# Fitting a Nanobody to Peptide Deformylase

How does a protein grip a surface where acidic side chains, which are costly to pull out of water, lie beside nonpolar ones, which favor burial? That is the problem posed by a patch made mostly of strands and loops on bacterial peptide deformylase, the enzyme that removes the formyl group from newly made proteins. Our binder is a nanobody, with three variable loops (CDR1 to CDR3) on a supporting framework. Every structure and binding effect here is predicted by computation, not measured in a laboratory.

Target sequence: MSKLPIRTYGDPVLRQRTKAVDTIDGSIARLCEEMIEVMRIAPGVGLAANQIGISKSIFVYDIGDGSRVVLNPVITETSGEWTYEEGCLSVPGLFWPITRPKVVHLEGIDLNGDPVSIEGDNLLGRVFQHELDHLNGVLLVERLDPDQLKASKKELRKLALESMK

Starting nanobody: EVQLLESGGGEVQPGGSLRLSCAASGFTFSKKIMSWYRQAPGKQREWVSTITSNGIILYAESVKGRFTISRDNAKNTLYLQMSSLRAEDTAVYYCATWLRKSGKRAGNLDKYWGQGTLVTVKP

Here is the predicted structure of the unmutated complex.
Amino acid sequence: MSKLPIRTYGDPVLRQRTKAVDTIDGSIARLCEEMIEVMRIAPGVGLAANQIGISKSIFVYDIGDGSRVVLNPVITETSGEWTYEEGCLSVPGLFWPITRPKVVHLEGIDLNGDPVSIEGDNLLGRVFQHELDHLNGVLLVERLDPDQLKASKKELRKLALESMK
Amino acid sequence: EVQLLESGGGEVQPGGSLRLSCAASGFTFSKKIMSWYRQAPGKQREWVSTITSNGIILYAESVKGRFTISRDNAKNTLYLQMSSLRAEDTAVYYCATWLRKSGKRAGNLDKYWGQGTLVTVKP
């Protein structure tokens, strides 16, 4: 069982831009295994390392076809738009319709040193954008319009107070 | 036609240095991930280092601190500066890139290799 809890809204680590991974070693491999387990148990379709308190540019994902690891991800191109009821493990119980690009091109490196070069759309494209936001220190609430934020203010305040404990 | 042509290999004493080059053509070099791999006699080909299109660099643990990858987009050339060379670095070194054919499924990449350049570190 993982001992690294998922950090929730209000925790400063979620606002920190992560550092790039410069070496693939055993500690990186073990971290990725832990992240996959945390994502599976939560459950979730994606997890960024800073969501468990580790400020490294790593995310994992699984939209139903097996777990994948991406190191040092970037999105190089986007197109279209798609509105999706988006939630986050770091903002439990809250979902919002959020419009983002529909299609994205993701680059990165996997644990074998092989390139990741994926064009993702729909849920996959959304997962890529969501996780990269985490790695860039961008909170999901920053994607809300003013009415969405206002409507959720009470619940967000509760979450922030809980994260302080 | 995609071409990758490695050069700069040779014999060197332990602790020595070599600089490998890879001349690339047939694709938009500046927009592609470039990597070095190596294959020692009797072993599987292994990853050495990668540089992304936006300049992010990653190394295998075994070469971190001794090897430096770089690229020159104006010359369509990938480099590997190797220093503090050891006997276990003896291998054929390959330049590689991964390209997706137009209109193909995401995640399906064709890998392209050069013919390799031999690095021999003498005992």

Numbering runs sequentially along each chain, without an antibody scheme. All edits are to the binder, and each mutant is compared with the parent sequence, meaning the best design so far.

## 1. Trp98Ile

Problem: Can you tell me how binding shifts, if at all, with Trp98Ile in CDR3?

Solution: It is predicted to shift downward, so Trp98 stays. The tryptophan rests against target Pro115, whereas the mutant cannot be placed reliably on the target. A broad aromatic face probably covers a proline ring better than a small branched chain can.

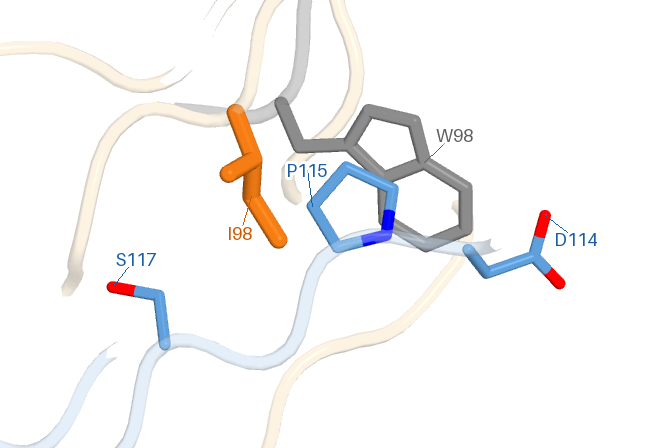
Trp98Ile near target Asp114, Pro115 and Ser117, with the old side chain gray, the new one orange and target residues blue. Throughout, dashed lines are the polar contacts of just the one model drawn; the discussion ignores those that don't recur across predictions.

## 2. Ile57Lys and Ala106Thr

Problem: Plainly put, do Ile57Lys in CDR2 and Ala106Thr in CDR3 help or harm binding?

Solution: They help, by prediction, and both enter the parent sequence. Position 57 only grazes target Val21 and Asp22, before and after. Ala106 lies against target Ile118 and Glu119, while Thr106 keeps just Glu119. Elsewhere, binder Arg100 gains a hydrogen bond to the backbone of target Ser117. CDR3 may settle differently, but we cannot credit either edit alone.

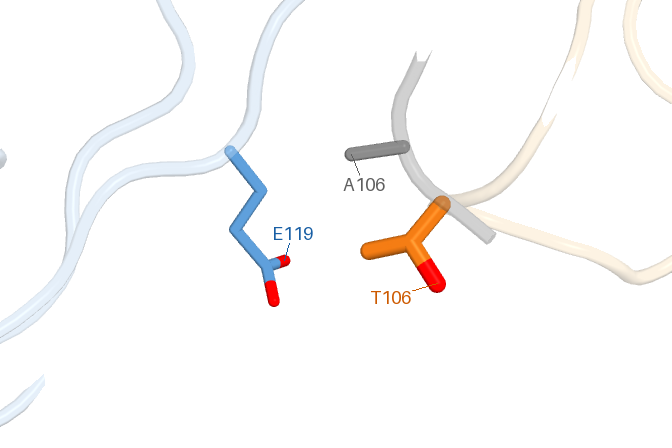
Ala106Thr beside target Glu119, with the old binder laid onto the new pose.

## 3. Leu58Val

Problem: Does Leu58Val in CDR2 leave binding better or worse than in the parent sequence?

Solution: Better, in the model, and Val58 is carried forward. Valine gives up leucine's contact with target Val21 but still meets Asp22, Thr23, Ile24 and Ile109. Binder Ser53 recovers a hydrogen bond to target Glu107 seen in the starting design, and binder Arg105 gains a salt bridge to target Glu119. Perhaps the shorter nonpolar side chain lets the surrounding loops seat more comfortably.

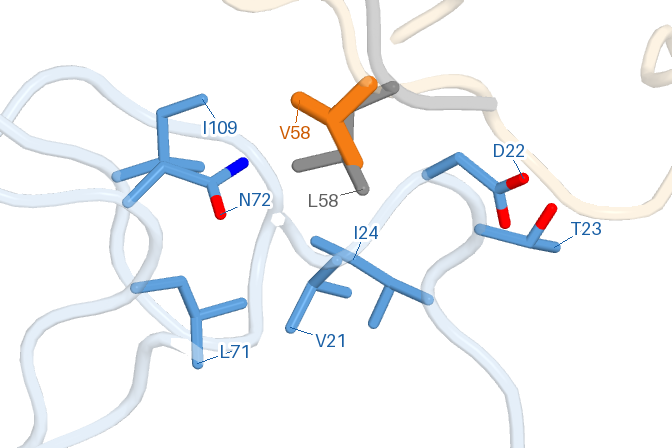
Leu58Val among target residues including Val21, Thr23, Ile24 and Ile109.

## 4. Ser53Arg

Problem: Should we worry that Ser53Arg in CDR2 might wreck binding?

Solution: No, it is expected to enhance it, and Arg53 joins the parent sequence. Serine's hydrogen bond to target Glu107 becomes a salt bridge, and the longer side chain leans on target Thr76. Binder Arg100 also adds a hydrogen bond to target Ser117. Positive charge and extra reach likely suit this acidic stretch of strand.

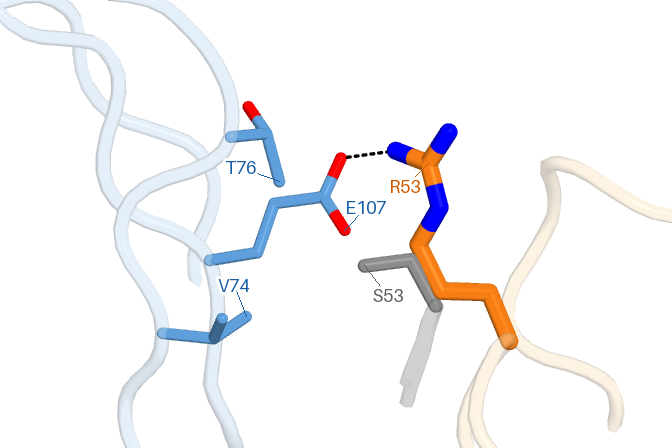
Ser53Arg with target Val74, Thr76 and Glu107.

## 5. Tyr59Pro

Problem: How does binding shift, if at all, with Tyr59Pro in CDR2?

Solution: Predicted binding shifts sharply downward, so we keep Tyr59. Its backbone hydrogen-bonds to the backbones of target Asp22 and Ile24, and the mutant has no dependable bound structure. Proline lacks an amide hydrogen and restricts the chain's shape, which plausibly breaks this pairing.

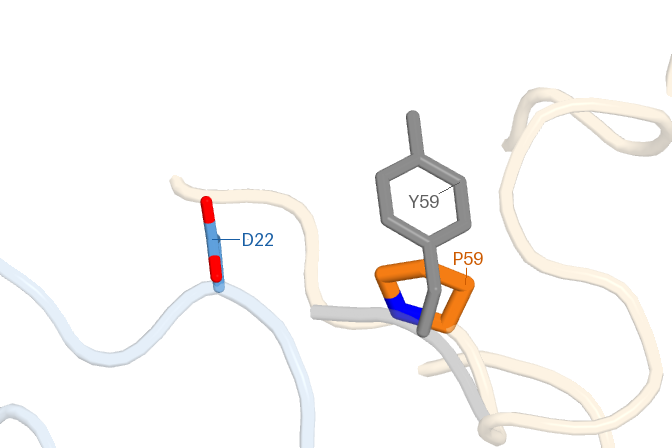
Tyr59Pro beside target Asp22.

## 6. Trp98Phe and Arg105Leu

Problem: Do the CDR3 edits Trp98Phe and Arg105Leu help or harm binding?

Solution: Harm, the calculation says, and neither is kept. Phe98 holds on to target Pro115 but loses tryptophan's contact with Asp114. Arg105, which in this parent sequence forms a salt bridge with target Glu77, becomes a leucine that merely brushes target Glu119. Binder Arg53 and Val58 also slip off target Thr76 and Thr23, respectively. The smaller ring, the missing charge or both could be responsible.

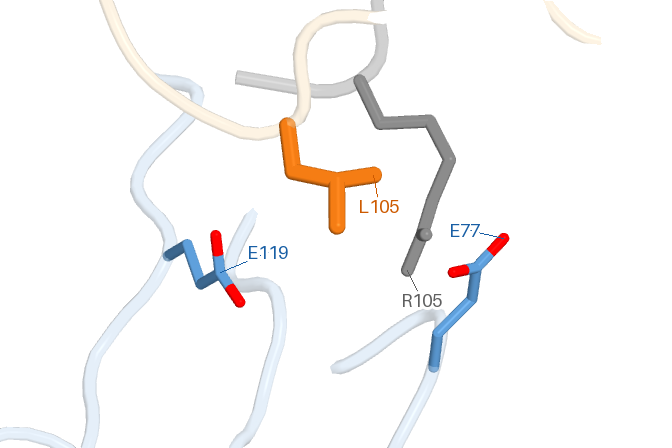
Arg105Leu with target Glu77 and Glu119.

## 7. Thr50Asp

Problem: With Thr50Asp in CDR2, does the mutant bind better or worse than the parent sequence?

Solution: Far worse, by prediction, and Thr50 remains. Threonine sits against target Ile109 and hydrogen-bonds to the backbone of target Gly113. The mutant yields no trustworthy complex, but we can infer that a carboxylate is poorly suited to a nonpolar neighbor on an already acidic surface.

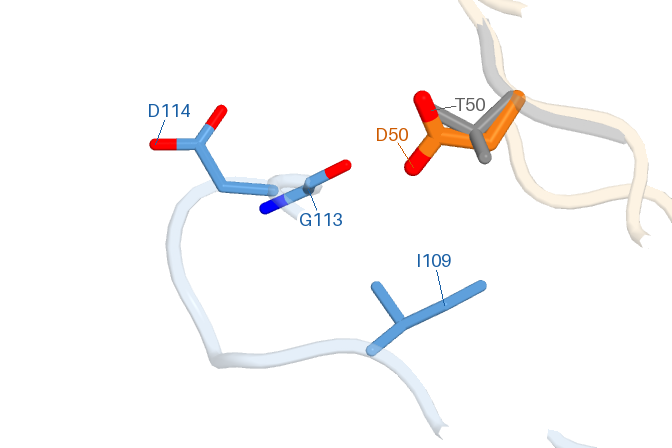
Thr50Asp laid onto the parent sequence's pose, near target Ile109, Gly113 and Asp114.

## 8. Arg53His and Val58Phe

Problem: Is there reason to fear for binding with Arg53His and Val58Phe, both in CDR2?

Solution: Yes, binding is predicted to worsen greatly, and both edits are dropped. Arg53 engages target Thr76 and Glu107, while Val58 nestles against target Thr23, Ile24 and Ile109. Where the mutant sits is uncertain. Histidine is shorter than arginine and mostly neutral, and phenylalanine is much bulkier than valine, so either edit might do the damage.

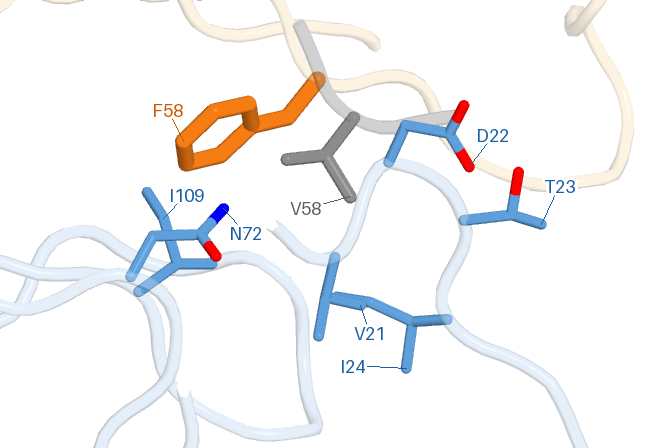
Val58Phe among target residues including Thr23, Ile24 and Ile109.

## 9. Thr50Trp

Problem: Could you say which way binding shifts, if either, with Thr50Trp?

Solution: Computed binding shifts steeply downward, and the parent sequence stands. No convincing arrangement replaces threonine's contacts with target Ile109 and Gly113. Since both a small charged residue and a large aromatic one fare badly, this position seems to call for something compact and uncharged.

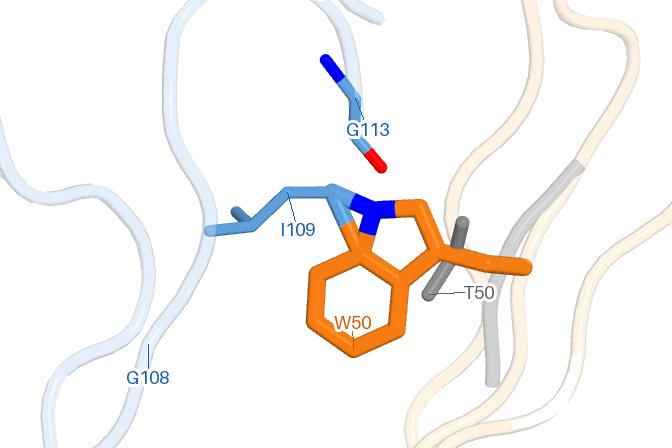
Thr50Trp with target Gly108, Ile109 and Gly113.

## 10. Arg100Asn

Problem: Simply put, does Arg100Asn in CDR3 help or harm binding?

Solution: It harms predicted binding, so Arg100 stays. Arginine hydrogen-bonds to target Ser117, including its backbone, whereas asparagine makes no lasting contact with the target. Binder Val58 also loses touch with target Thr23. Asparagine can form hydrogen bonds, but is probably too short to deliver them here.

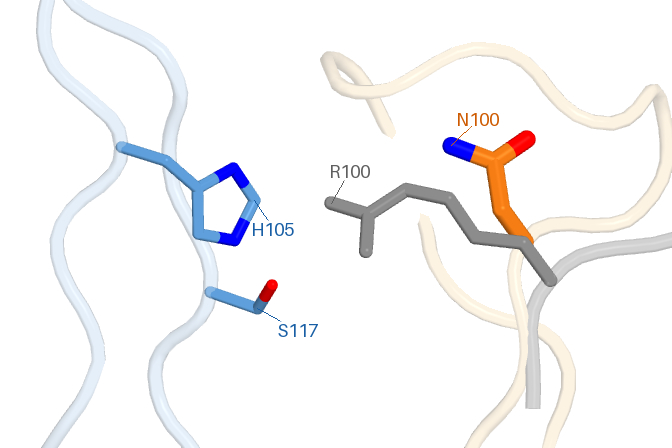
Arg100Asn with target His105 and Ser117.

## 11. Lys57Arg

Problem: Does Lys57Arg leave the nanobody binding better or worse than the parent sequence?

Solution: Neither; modelled binding looks about equal, and Lys57 is retained. Both residues only skim target Val21 and Asp22, so exchanging one positive side chain for another presumably matters little. Binder Trp47 picks up a contact with target Asn112, without evident benefit.

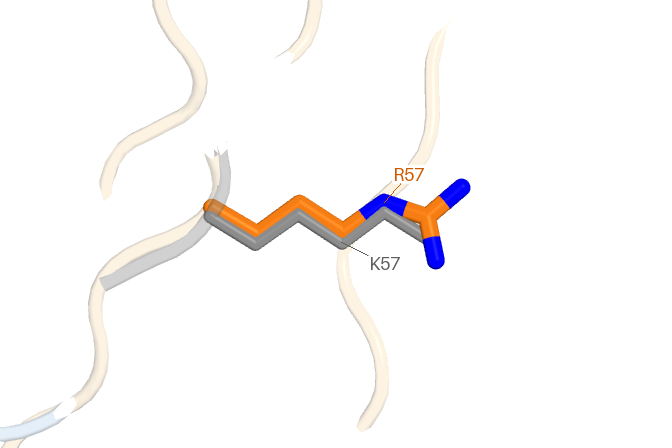
Lys57Arg, with no target residue close enough to be drawn.

## 12. Tyr59Arg

Problem: Suppose I worry that Tyr59Arg might wreck binding. Should I?

Solution: No, it seems to leave predicted binding alone, and Tyr59 stays. Arginine preserves the backbone pairing with target Asp22 and Ile24, adds a hydrogen bond to the Asp22 backbone and rests on target Thr23. Meanwhile, binder Lys64 loses its salt bridge to Asp22, perhaps cancelling those gains. Set beside Tyr59Pro, this suggests that the backbone matters more here than the side chain.

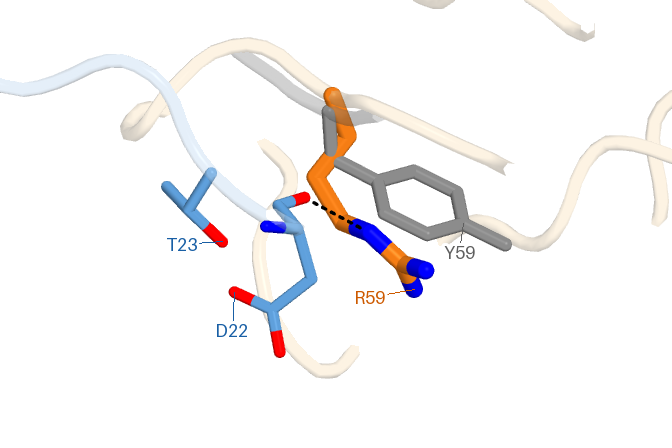
Tyr59Arg beside target Asp22 and Thr23.

## 13. Ile56Arg and Arg100Lys

Problem: What shift in binding, if any, comes with Ile56Arg in CDR2 and Arg100Lys in CDR3?

Solution: A large downward shift is predicted, and neither edit is kept. In the parent sequence, Ile56 touches target Asn72 and Arg100 hydrogen-bonds to target Ser117; the mutant's placement is unresolved. Arginine may crowd position 56, or lysine may fail to copy arginine's hydrogen-bonding geometry at 100. This pair cannot tell us which.

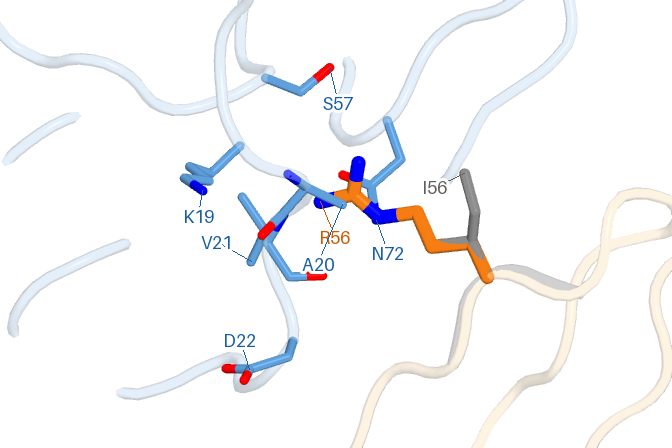
Ile56Arg laid onto the parent sequence's pose, near target residues including Val21, Asp22 and Asn72.

## 14. Arg100Leu

Problem: Tell me plainly, does Arg100Leu help or harm binding?

Solution: It harms it, according to the model, and is set aside. The hydrogen bonds to target Ser117 disappear, and leucine makes only glancing contact with target His105 and Ser117. Together with Arg100Asn, this suggests that the position needs both length and a hydrogen-bonding tip.

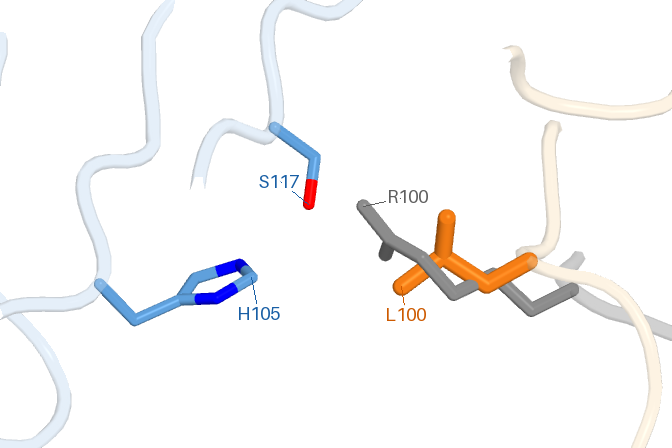
Arg100Leu with target His105 and Ser117.

## 15. Val58Phe

Problem: With Val58Phe on its own, does the nanobody hold the target better or worse than the parent sequence does?

Solution: Far worse, as computed, so Val58 remains. Valine fits against target Thr23, Ile24 and Ile109, while the phenylalanine mutant finds no reliable seat, probably because the ring is too large. This edit alone could account for the drop in mutant 8, leaving the effect of Arg53His unknown.

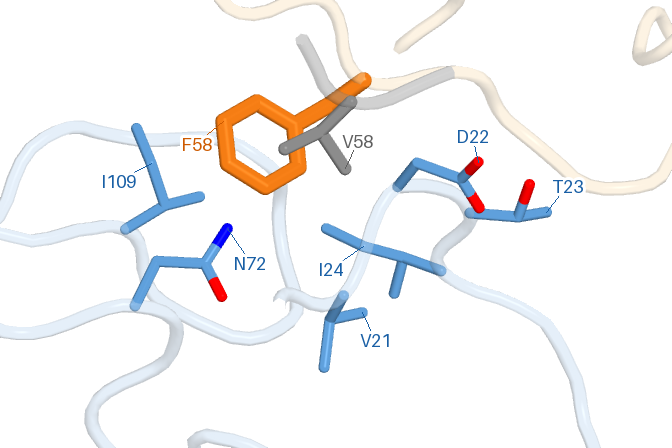
Val58Phe with target Val21, Asp22, Thr23, Ile24, Asn72 and Ile109.

## 16. Ile33Leu and Val58Lys

Problem: Need we worry about binding with Ile33Leu in CDR1 and Val58Lys in CDR2?

Solution: Yes, binding is expected to worsen severely, and the parent sequence is unchanged. Ile33 contacts target Pro115 and Val58 meets the patch around target Ile24 and Ile109, but the mutant's contacts cannot be read with confidence. Burying a long, charged lysine there is a plausible cost, though the change of shape at 33 may also contribute.

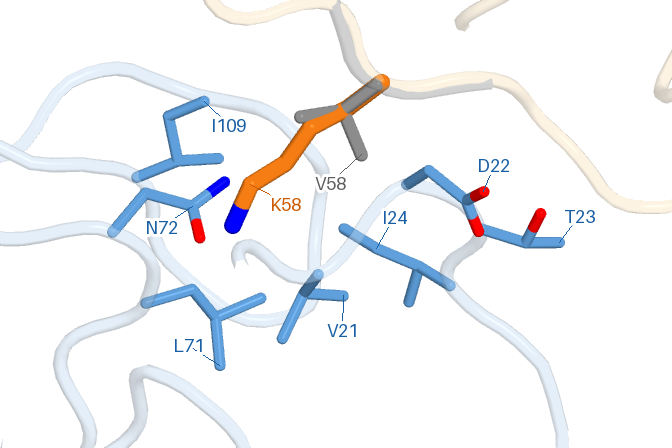
Val58Lys laid onto the parent sequence's pose, near target residues including Thr23, Ile24 and Ile109.

## 17. Ser35Ala

Problem: Can you tell me whether binding shifts with Ser35Ala in CDR1, and how?

Solution: It doesn't shift appreciably in the prediction, and Ser35 is kept. Serine scarcely reaches target Gly113, and alanine has no persistent target contact. The hydroxyl apparently contributes little.

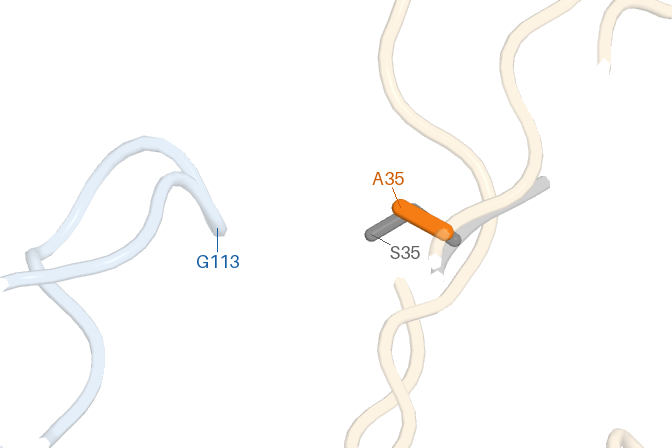
Ser35Ala near target Gly113.

## 18. Arg105Lys

Problem: In plain terms, does Arg105Lys help or harm binding?

Solution: Neither, really; predicted binding is about the same, and Arg105 stays. Lysine preserves the salt bridge to target Glu77, which suggests that either positive side chain will serve.

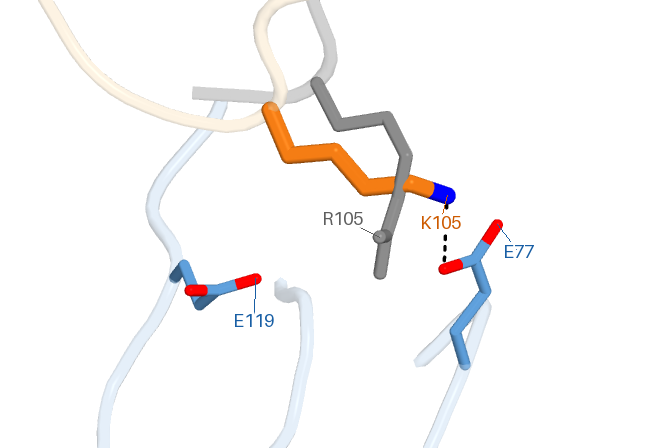
Arg105Lys with target Glu77 and Glu119.

## What this target asks of a binder

The best design of the series is mutant 4, which carries Ser53Arg, Ile57Lys, Leu58Val and Ala106Thr. It is predicted to bind far better than the starting nanobody, and its interface is modelled with confidence.

Final sequence: EVQLLESGGGEVQPGGSLRLSCAASGFTFSKKIMSWYRQAPGKQREWVSTITRNGIKVYAESVKGRFTISRDNAKNTLYLQMSSLRAEDTAVYYCATWLRKSGKRTGNLDKYWGQGTLVTVKP

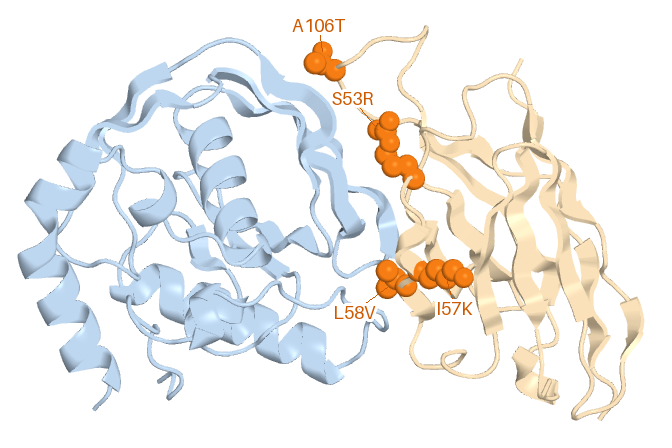
The whole final complex, with the target pale blue, the binder pale orange and side chains that differ from the start as orange spheres.

The predictions favor a closely fitted CDR2. That means a small nonpolar valine at 58 against target Ile24 and Ile109, a compact, neutral threonine at 50 by target Ile109 and Gly113, and a backbone at 59 free to pair with target Asp22 and Ile24. In CDR3 they favor tryptophan at 98 over target Pro115, and arginine at 100 reaching to target Ser117. Binder framework residues Tyr37, Trp47 and Lys64 also make modelled contacts, though no edit tests them.

Positive charge is favored where it meets an acid: arginine at 53 for target Glu107, and arginine or lysine at 105 for target Glu77. Binder positions 35 and 57 hardly meet the target and tolerate the conservative swaps tried. The predictions argue most strongly against proline at 59, aromatic bulk at 50 or 58 and negative charge at 50, and also against giving up the broad ring at 98 or the long hydrogen-bond donor at 100.